Q: The target is a PASTA domain-containing protein from Lacticaseibacillus: MPLVPDLRARPLAEAQLQLKTLGLVGRPIKVTAAVRYANRQPQTVLSMTPPPGQQAKTAAVVKLFYLDAKTLAASQRQAEVLAKKPTATPAHPDLAQKLPAKRHRPQLSEPVKPRELFKS

The starting antibody Fv, with heavy (HC) and light (LC) chains each numbered sequentially, is: VH: QVQLQQPGTDLVKPGASVKLSCKASGYTFTLLDIHWVKQRPGQGLEWIGNIDPAPDEINQNEKFKNKATLTVDKSSSTAYMHLSSLTSEDSAVYYCAIELRGLDYWGQGTTLTVSS VL: DIVMTQSQKFMSTSVGDRVSVTCKASQNINNGLAWYQQKPGQSPKALIYSASKRFSGVPDRFTGSGSGTDFTLTISDVQSEDLTEYFCEQQNAISYTFGGGTKLEIK

In silico complex, binder last:
Amino acid sequence: MPLVPDLRARPLAEAQLQLKTLGLVGRPIKVTAAVRYANRQPQTVLSMTPPPGQQAKTAAVVKLFYLDAKTLAASQRQAEVLAKKPTATPAHPDLAQKLPAKRHRPQLSEPVKPRELFKS
Amino acid sequence: QVQLQQPGTDLVKPGASVKLSCKASGYTFTLLDIHWVKQRPGQGLEWIGNIDPAPDEINQNEKFKNKATLTVDKSSSTAYMHLSSLTSEDSAVYYCAIELRGLDYWGQGTTLTVSS
Amino acid sequence: DIVMTQSQKFMSTSVGDRVSVTCKASQNINNGLAWYQQKPGQSPKALIYSASKRFSGVPDRFTGSGSGTDFTLTISDVQSEDLTEYFCEQQNAISYTFGGGTKLEIK
């Protein structure tokens, strides 16, 4: 069984091709804006699920998290806001906005977004 | 008032290991990456690596992959860098810094002296 | 690794002058360039991000310019507190890398 290669920071298209040559399926998943993405490059792999080095079955899906130019611009705007008010609650973290104090709300969510895991 | 607190000095013997700390305050610790930078006396700045506190994702300068190990303790908002097999080449000021738009906020640095 | 070169280690200037510090990247880094100021015995202070944007509290006399491979930090109307060391840094690719530094000295 092939090991999942480390494709982080690689161009998304190249990462998908490399996975295909290993008999794996690279599934791109666009992240939502976050301050941690303000210095990243669009159309590159931000994070992966499963992580690099794990064994995978033939035809296993590897999620490739990335951002586009619009999400980058939104992330940069959030970083500018935070720089002015560093103690402020993040304007649009998935978790902060999705954490209405209802203890019985199931956590939801979109499948893992390792680098975009908004704090809660 | 984003702050990064580092101990001012540490004195260690060759061959030993040390764990340098960087305590963060004034922002939500898990939002932003923490970077480590080395500066030898009279020399420039050298990037060691960074750690994303959630989910503990690390990038490192290849030069330091067998020298430095980066960790965080989210409960105390503290980042750590473990340096192993110390030699005189490791005597330097070590800074931690927070990345937002660049390396926006820096600690005061820990001066590490490796001396027999 | 992307090599960042500050070709002048030392530059002499006078208070009130205009001085330009240069930084060259070994490959295209778009606008992923920051400038830092470091006074003796102190940690670096962030001046410029994204090649041309000033951090909060940085005086207007500091101007960043350039893109691609050639970058410049210009200090107009140099003040005595500006006579210290400046580093560029690329943030376009991992590993991040710094220039070797440029020390501004009084003429």

A: All structures and outcomes here are computed predictions, unconfirmed by experiment.

Q: The first trial combines HC E57D, HC Y105F and LC N30D. E57, in CDR-H2, salt-bridges target R8, while Y105 grazes target A83 and P86, and N30 grazes target Q41. Would you expect a looser hold?

A: Yes, it is predicted to loosen, so the starting design remains the baseline. No reliable pose emerges to explain why.

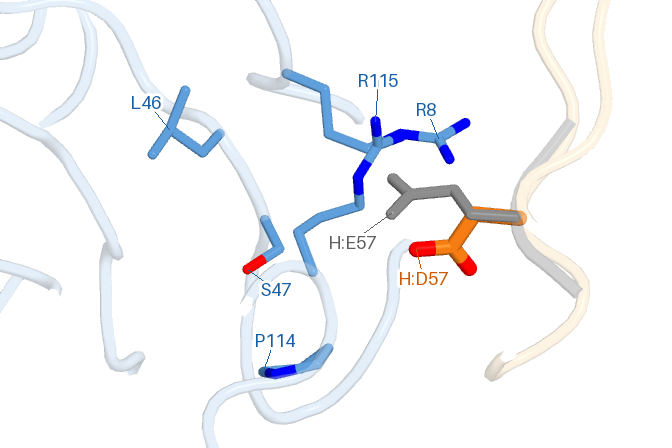
HC E57D overlaid on the earlier pose near target R8, L46 and S47, with the old side chain gray, the new orange and target residues blue. These views use one predicted model apiece and draw its polar contacts as dashes; the discussion ignores those that don't recur across predictions.

Q: HC D33, in CDR-H1, salt-bridges target R40. Any binding penalty from D33Y?

A: None; it's a large predicted bonus, and this becomes the baseline. Y33 packs against target R36. As the pose shifts, LC I94 gains target R8 and HC V2 loses target P86. An aromatic ring against arginine may suit this spot better than a short acid does.

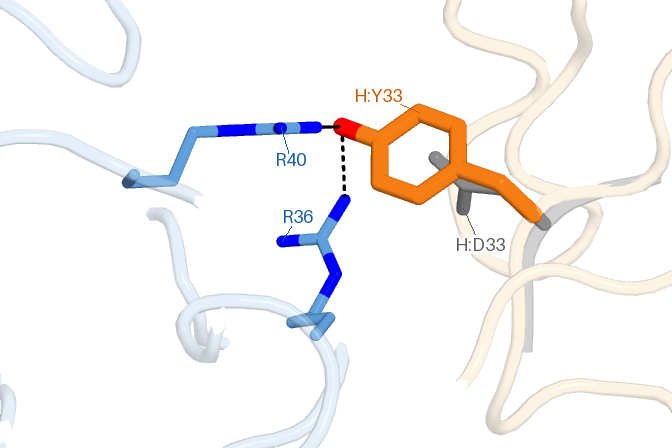
HC D33Y near target R36 and R40, with the old binder overlaid on the new pose.

Q: LC S95, in CDR-L3, has no lasting target contact. Is binding stronger or weaker with S95P?

A: Weaker, as modelled, so serine stays. Proline makes no lasting contact either, but the pose shifts and neighboring LC I94 loses target R8. Its restricted backbone may reshape the loop.

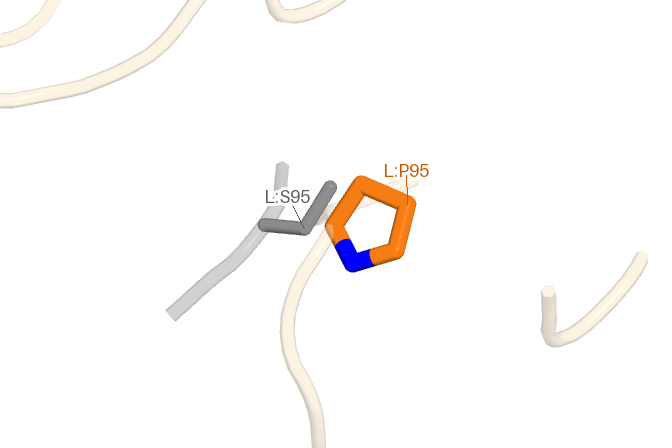
LC S95P, with no target residue close enough to draw.

Q: HC R101, in CDR-H3, salt-bridges target E80 and rests against A83, while LC Y96 hydrogen-bonds to target R40. Would HC R101K with LC Y96Q loosen the hold?

A: Yes, the predicted hold loosens greatly, and both are dropped. In a different pose, K101 makes a backbone hydrogen bond to target N39, and Q96 only grazes R40. Losing the salt bridge, the aromatic ring or both could be responsible.

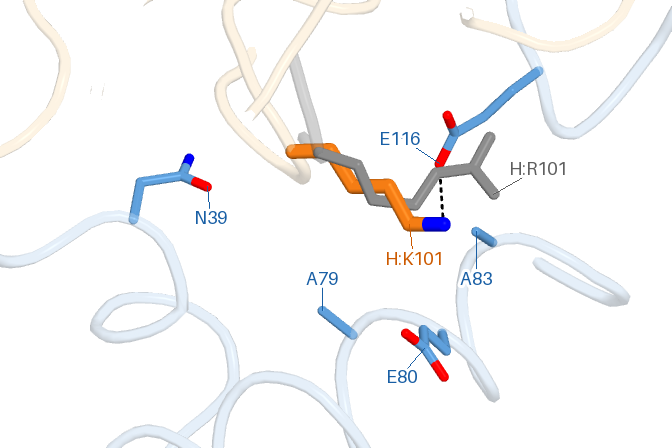
HC R101K near target N39, E80 and A83.

Q: HC G26 has no stable contact, HC D52 salt-bridges target R36, and HC E99 bonds with target N39 and R40. Any penalty from G26Q, D52W and E99W together?

A: Yes, a large predicted penalty, so the baseline stands. No dependable pose emerges. Replacing two arginine-paired acids with bulky tryptophans plausibly costs both charge pairing and fit, though no mutation is isolated.

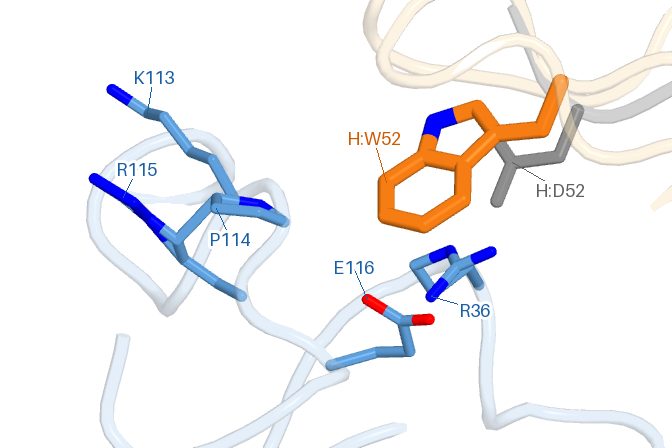
HC D52W overlaid on the earlier pose near target R36.

Q: In CDR-L3, LC N92 hydrogen-bonds to target Q41, LC I94 packs against target R8 and A9, and LC Y96 hydrogen-bonds to target R40. Stronger or weaker with N92K, I94L and Y96W?

A: Stronger, by prediction, and all three join the baseline. K92 lies against Q41 without the hydrogen bond, L94 keeps both partners, and W96 grazes target N39. The shifted pose adds a backbone hydrogen bond between HC L100 and target N39, so the benefit may come from how the whole binder sits.

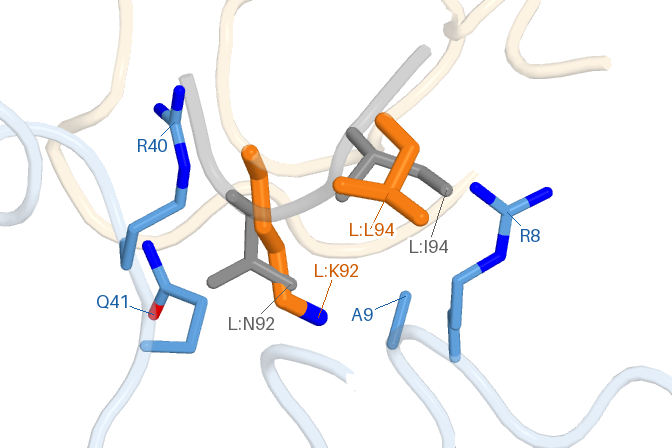
LC I94L and N92K near target R8, A9, R40 and Q41.

Q: HC E57 still salt-bridges target R8. Would you expect E57M to loosen the hold?

A: No, the computed hold is about unchanged, and the baseline stays. The pose shifts and methionine settles against target S47, perhaps offsetting the lost salt bridge.

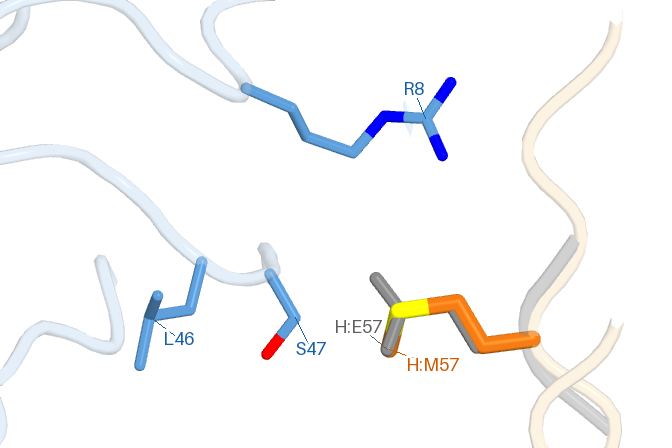
HC E57M near target R8, L46 and S47, with the old binder overlaid on the new pose.

Q: HC L31 packs against target L117, HC A54 grazes target R36, and HC G102 grazes target N39. Any penalty from L31Q, A54M and G102Y?

A: Yes, a large one is predicted, and none is kept. Q31 and M54 make only glancing contacts, and Y102 makes no stable one. HC L32 loses target L82 and LC N30 loses target Q41, although HC R101 gains a backbone hydrogen bond to target N39. Tyrosine in place of glycine may distort CDR-H3, but the three effects can't be separated.

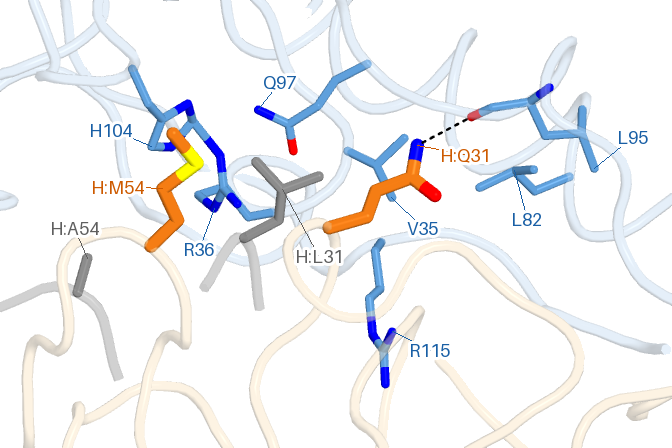
HC L31Q and A54M near target V35, R36 and L82.

Q: HC R101 contacts target E80 and A83, HC Y105 grazes that alanine, and LC S56 has no steady partner. Stronger or weaker with R101Q, Y105F and S56T?

A: Weaker in the prediction, so the baseline holds. In a different pose, Q101 keeps A83 but loses the E80 salt bridge, F105 meets target T89, and T56 grazes A83. The missing positive charge is one plausible cause.

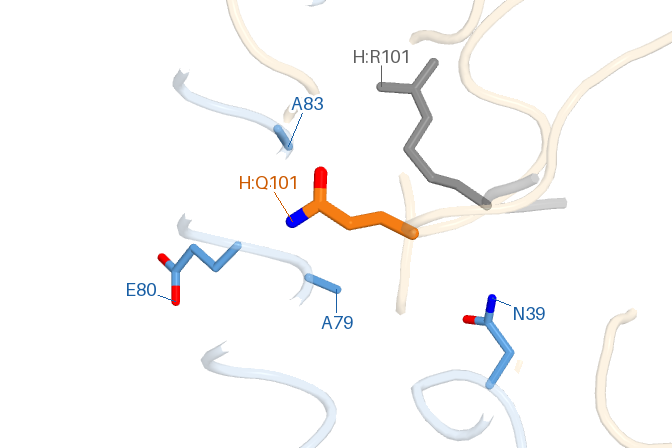
HC R101Q near target N39, A79, E80 and A83.

Q: HC L31 rests against target L117, while LC G32, in CDR-L1, has no stable contact. Would HC L31E with LC G32N loosen the hold?

A: No, it is predicted to tighten, and both enter the baseline. E31 only brushes target R36 and L82. In the shifted pose, N32 hydrogen-bonds to target Q41 as LC N30 lets go. That bond may be better placed, though either mutation could supply the gain.

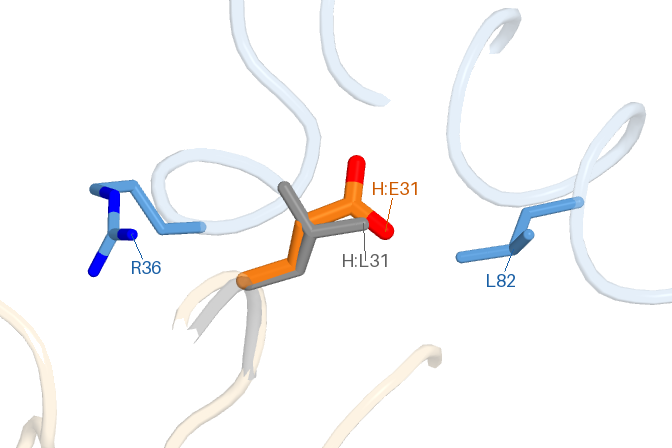
HC L31E near target R36 and L82, with the old binder overlaid on the new pose.

Q: HC I58 grazes target R8, HC G102 grazes target N39, and LC K92 lies against target Q41. Any penalty from I58T, G102A and K92R?

A: None predicted, and no bonus either, so the baseline stays. T58 gains a backbone hydrogen bond to R8, R92 adds a hydrogen bond to Q41, and A102 still grazes N39. The contacts don't explain why the extra bonds bring no gain.

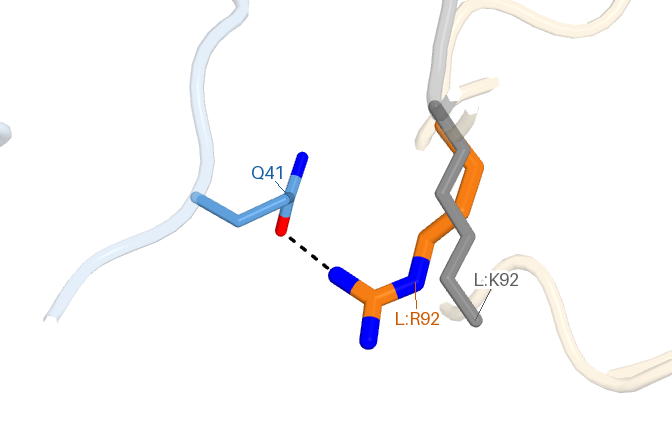
LC K92R beside target Q41.

Q: HC L32 packs against target V35 and L82, and HC R101 against target A83 while salt-bridging E80. Stronger or weaker with L32F and R101L?

A: Weaker, as computed, and neither is kept. The pose changes, with F32 retaining both partners and L101 lying against target A79 and E80. Leucine cannot pair with that acid's charge, which may explain the loss.

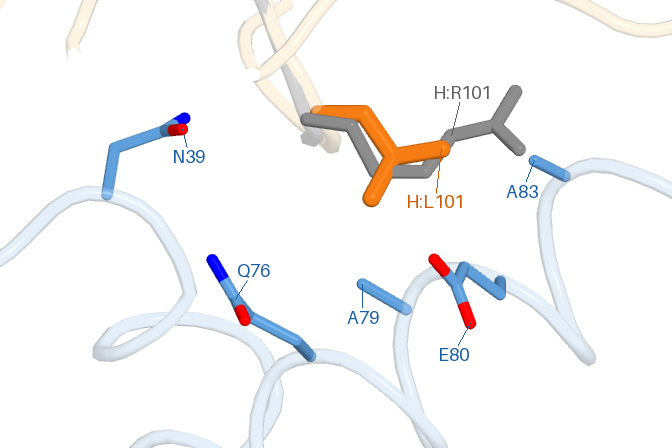
HC R101L near target A79, E80 and A83, with the old binder overlaid on the new pose.

Q: LC A93, in CDR-L3, makes no lasting contact. Would you expect A93G to loosen the hold?

A: No, the modelled hold is much the same, and alanine stays. Glycine finds no partner either. HC Q1 gains packing with target T87 while LC Q91 loses its hydrogen bond to target N39, possibly an even trade.

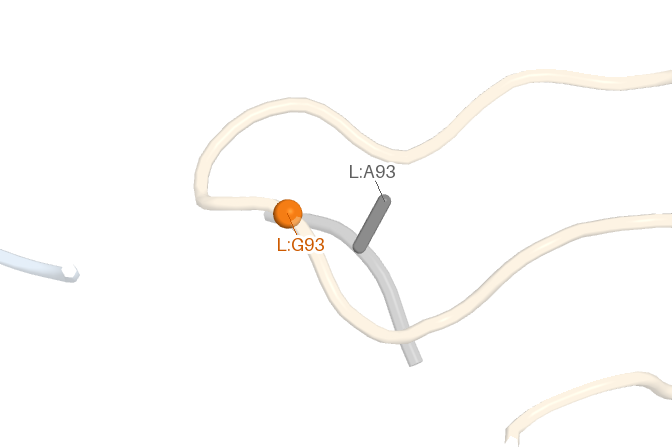
LC A93G, with no target residue near enough to show.

Q: In CDR-H2, HC A54 grazes target R36, HC E57 salt-bridges target R8, and HC I58 brushes that same R8. Any penalty from A54L, E57M and I58T?

A: Neither penalty nor bonus is predicted, so the baseline stands. L54 packs against R36, M57 and T58 only skim R8, and LC Q91 loses target N39. The added packing may balance the lost polar contacts.

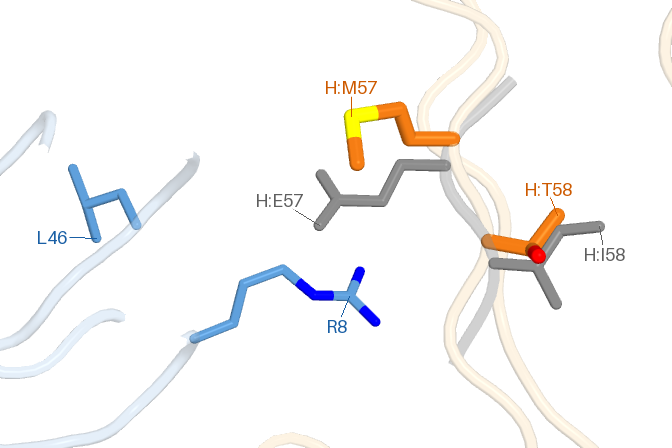
HC E57M and I58T near target R8 and L46.

Q: With HC E57 paired to target R8 and LC K92 against target Q41, is binding stronger or weaker after E57M and K92R?

A: Neither; it is predicted to be about equal, and the baseline stays. M57 meets target S47, R92 hydrogen-bonds to Q41, and LC Q91 again loses target N39. These exchanges seem to cancel.

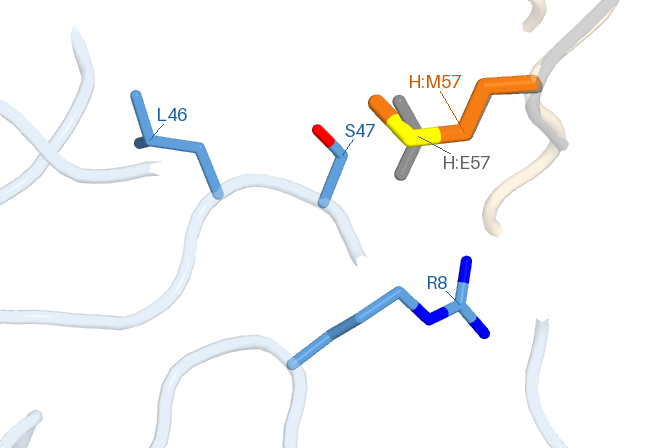
HC E57M beside target R8, L46 and S47, with the old binder overlaid on the new pose.

Q: Which design comes out best overall?

A: The one carrying HC L31E and D33Y with LC G32N, N92K, I94L and Y96W, predicted to bind far better than the start: VH: QVQLQQPGTDLVKPGASVKLSCKASGYTFTELYIHWVKQRPGQGLEWIGNIDPAPDEINQNEKFKNKATLTVDKSSSTAYMHLSSLTSEDSAVYYCAIELRGLDYWGQGTTLTVSS VL: DIVMTQSQKFMSTSVGDRVSVTCKASQNINNNLAWYQQKPGQSPKALIYSASKRFSGVPDRFTGSGSGTDFTLTISDVQSEDLTEYFCEQQKALSWTFGGGTKLEIK

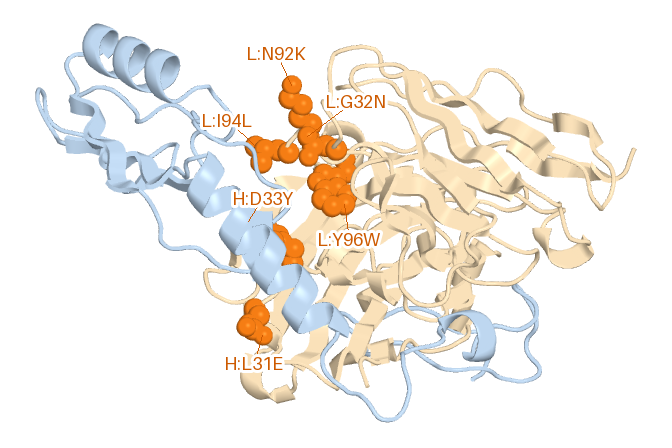
The whole final complex, with the target pale blue, the binder pale orange and side chains that differ from the start as orange spheres.

Q: What does this target want from a binder?

A: The predictions favor tyrosine at HC 33, the only mutation to give a large gain alone, which ends up against target R40. The best design keeps acids at HC 52 and 99 for target R36 and R40, and arginine at HC 101 for target E80. Leucines at HC 32 and 100 cover target V35, A79, L82 and A83. LC N32 and K92 meet target Q41 through a hydrogen bond and packing, respectively, and LC L94 lies against target R8 and A9. HC 57 accepts methionine as readily as glutamate.

The predictions disfavor proline at LC 95. They also disfavor variants that replace HC R101 or put large aromatics at HC 52, 99 or 102, although those warnings all come from combined mutations.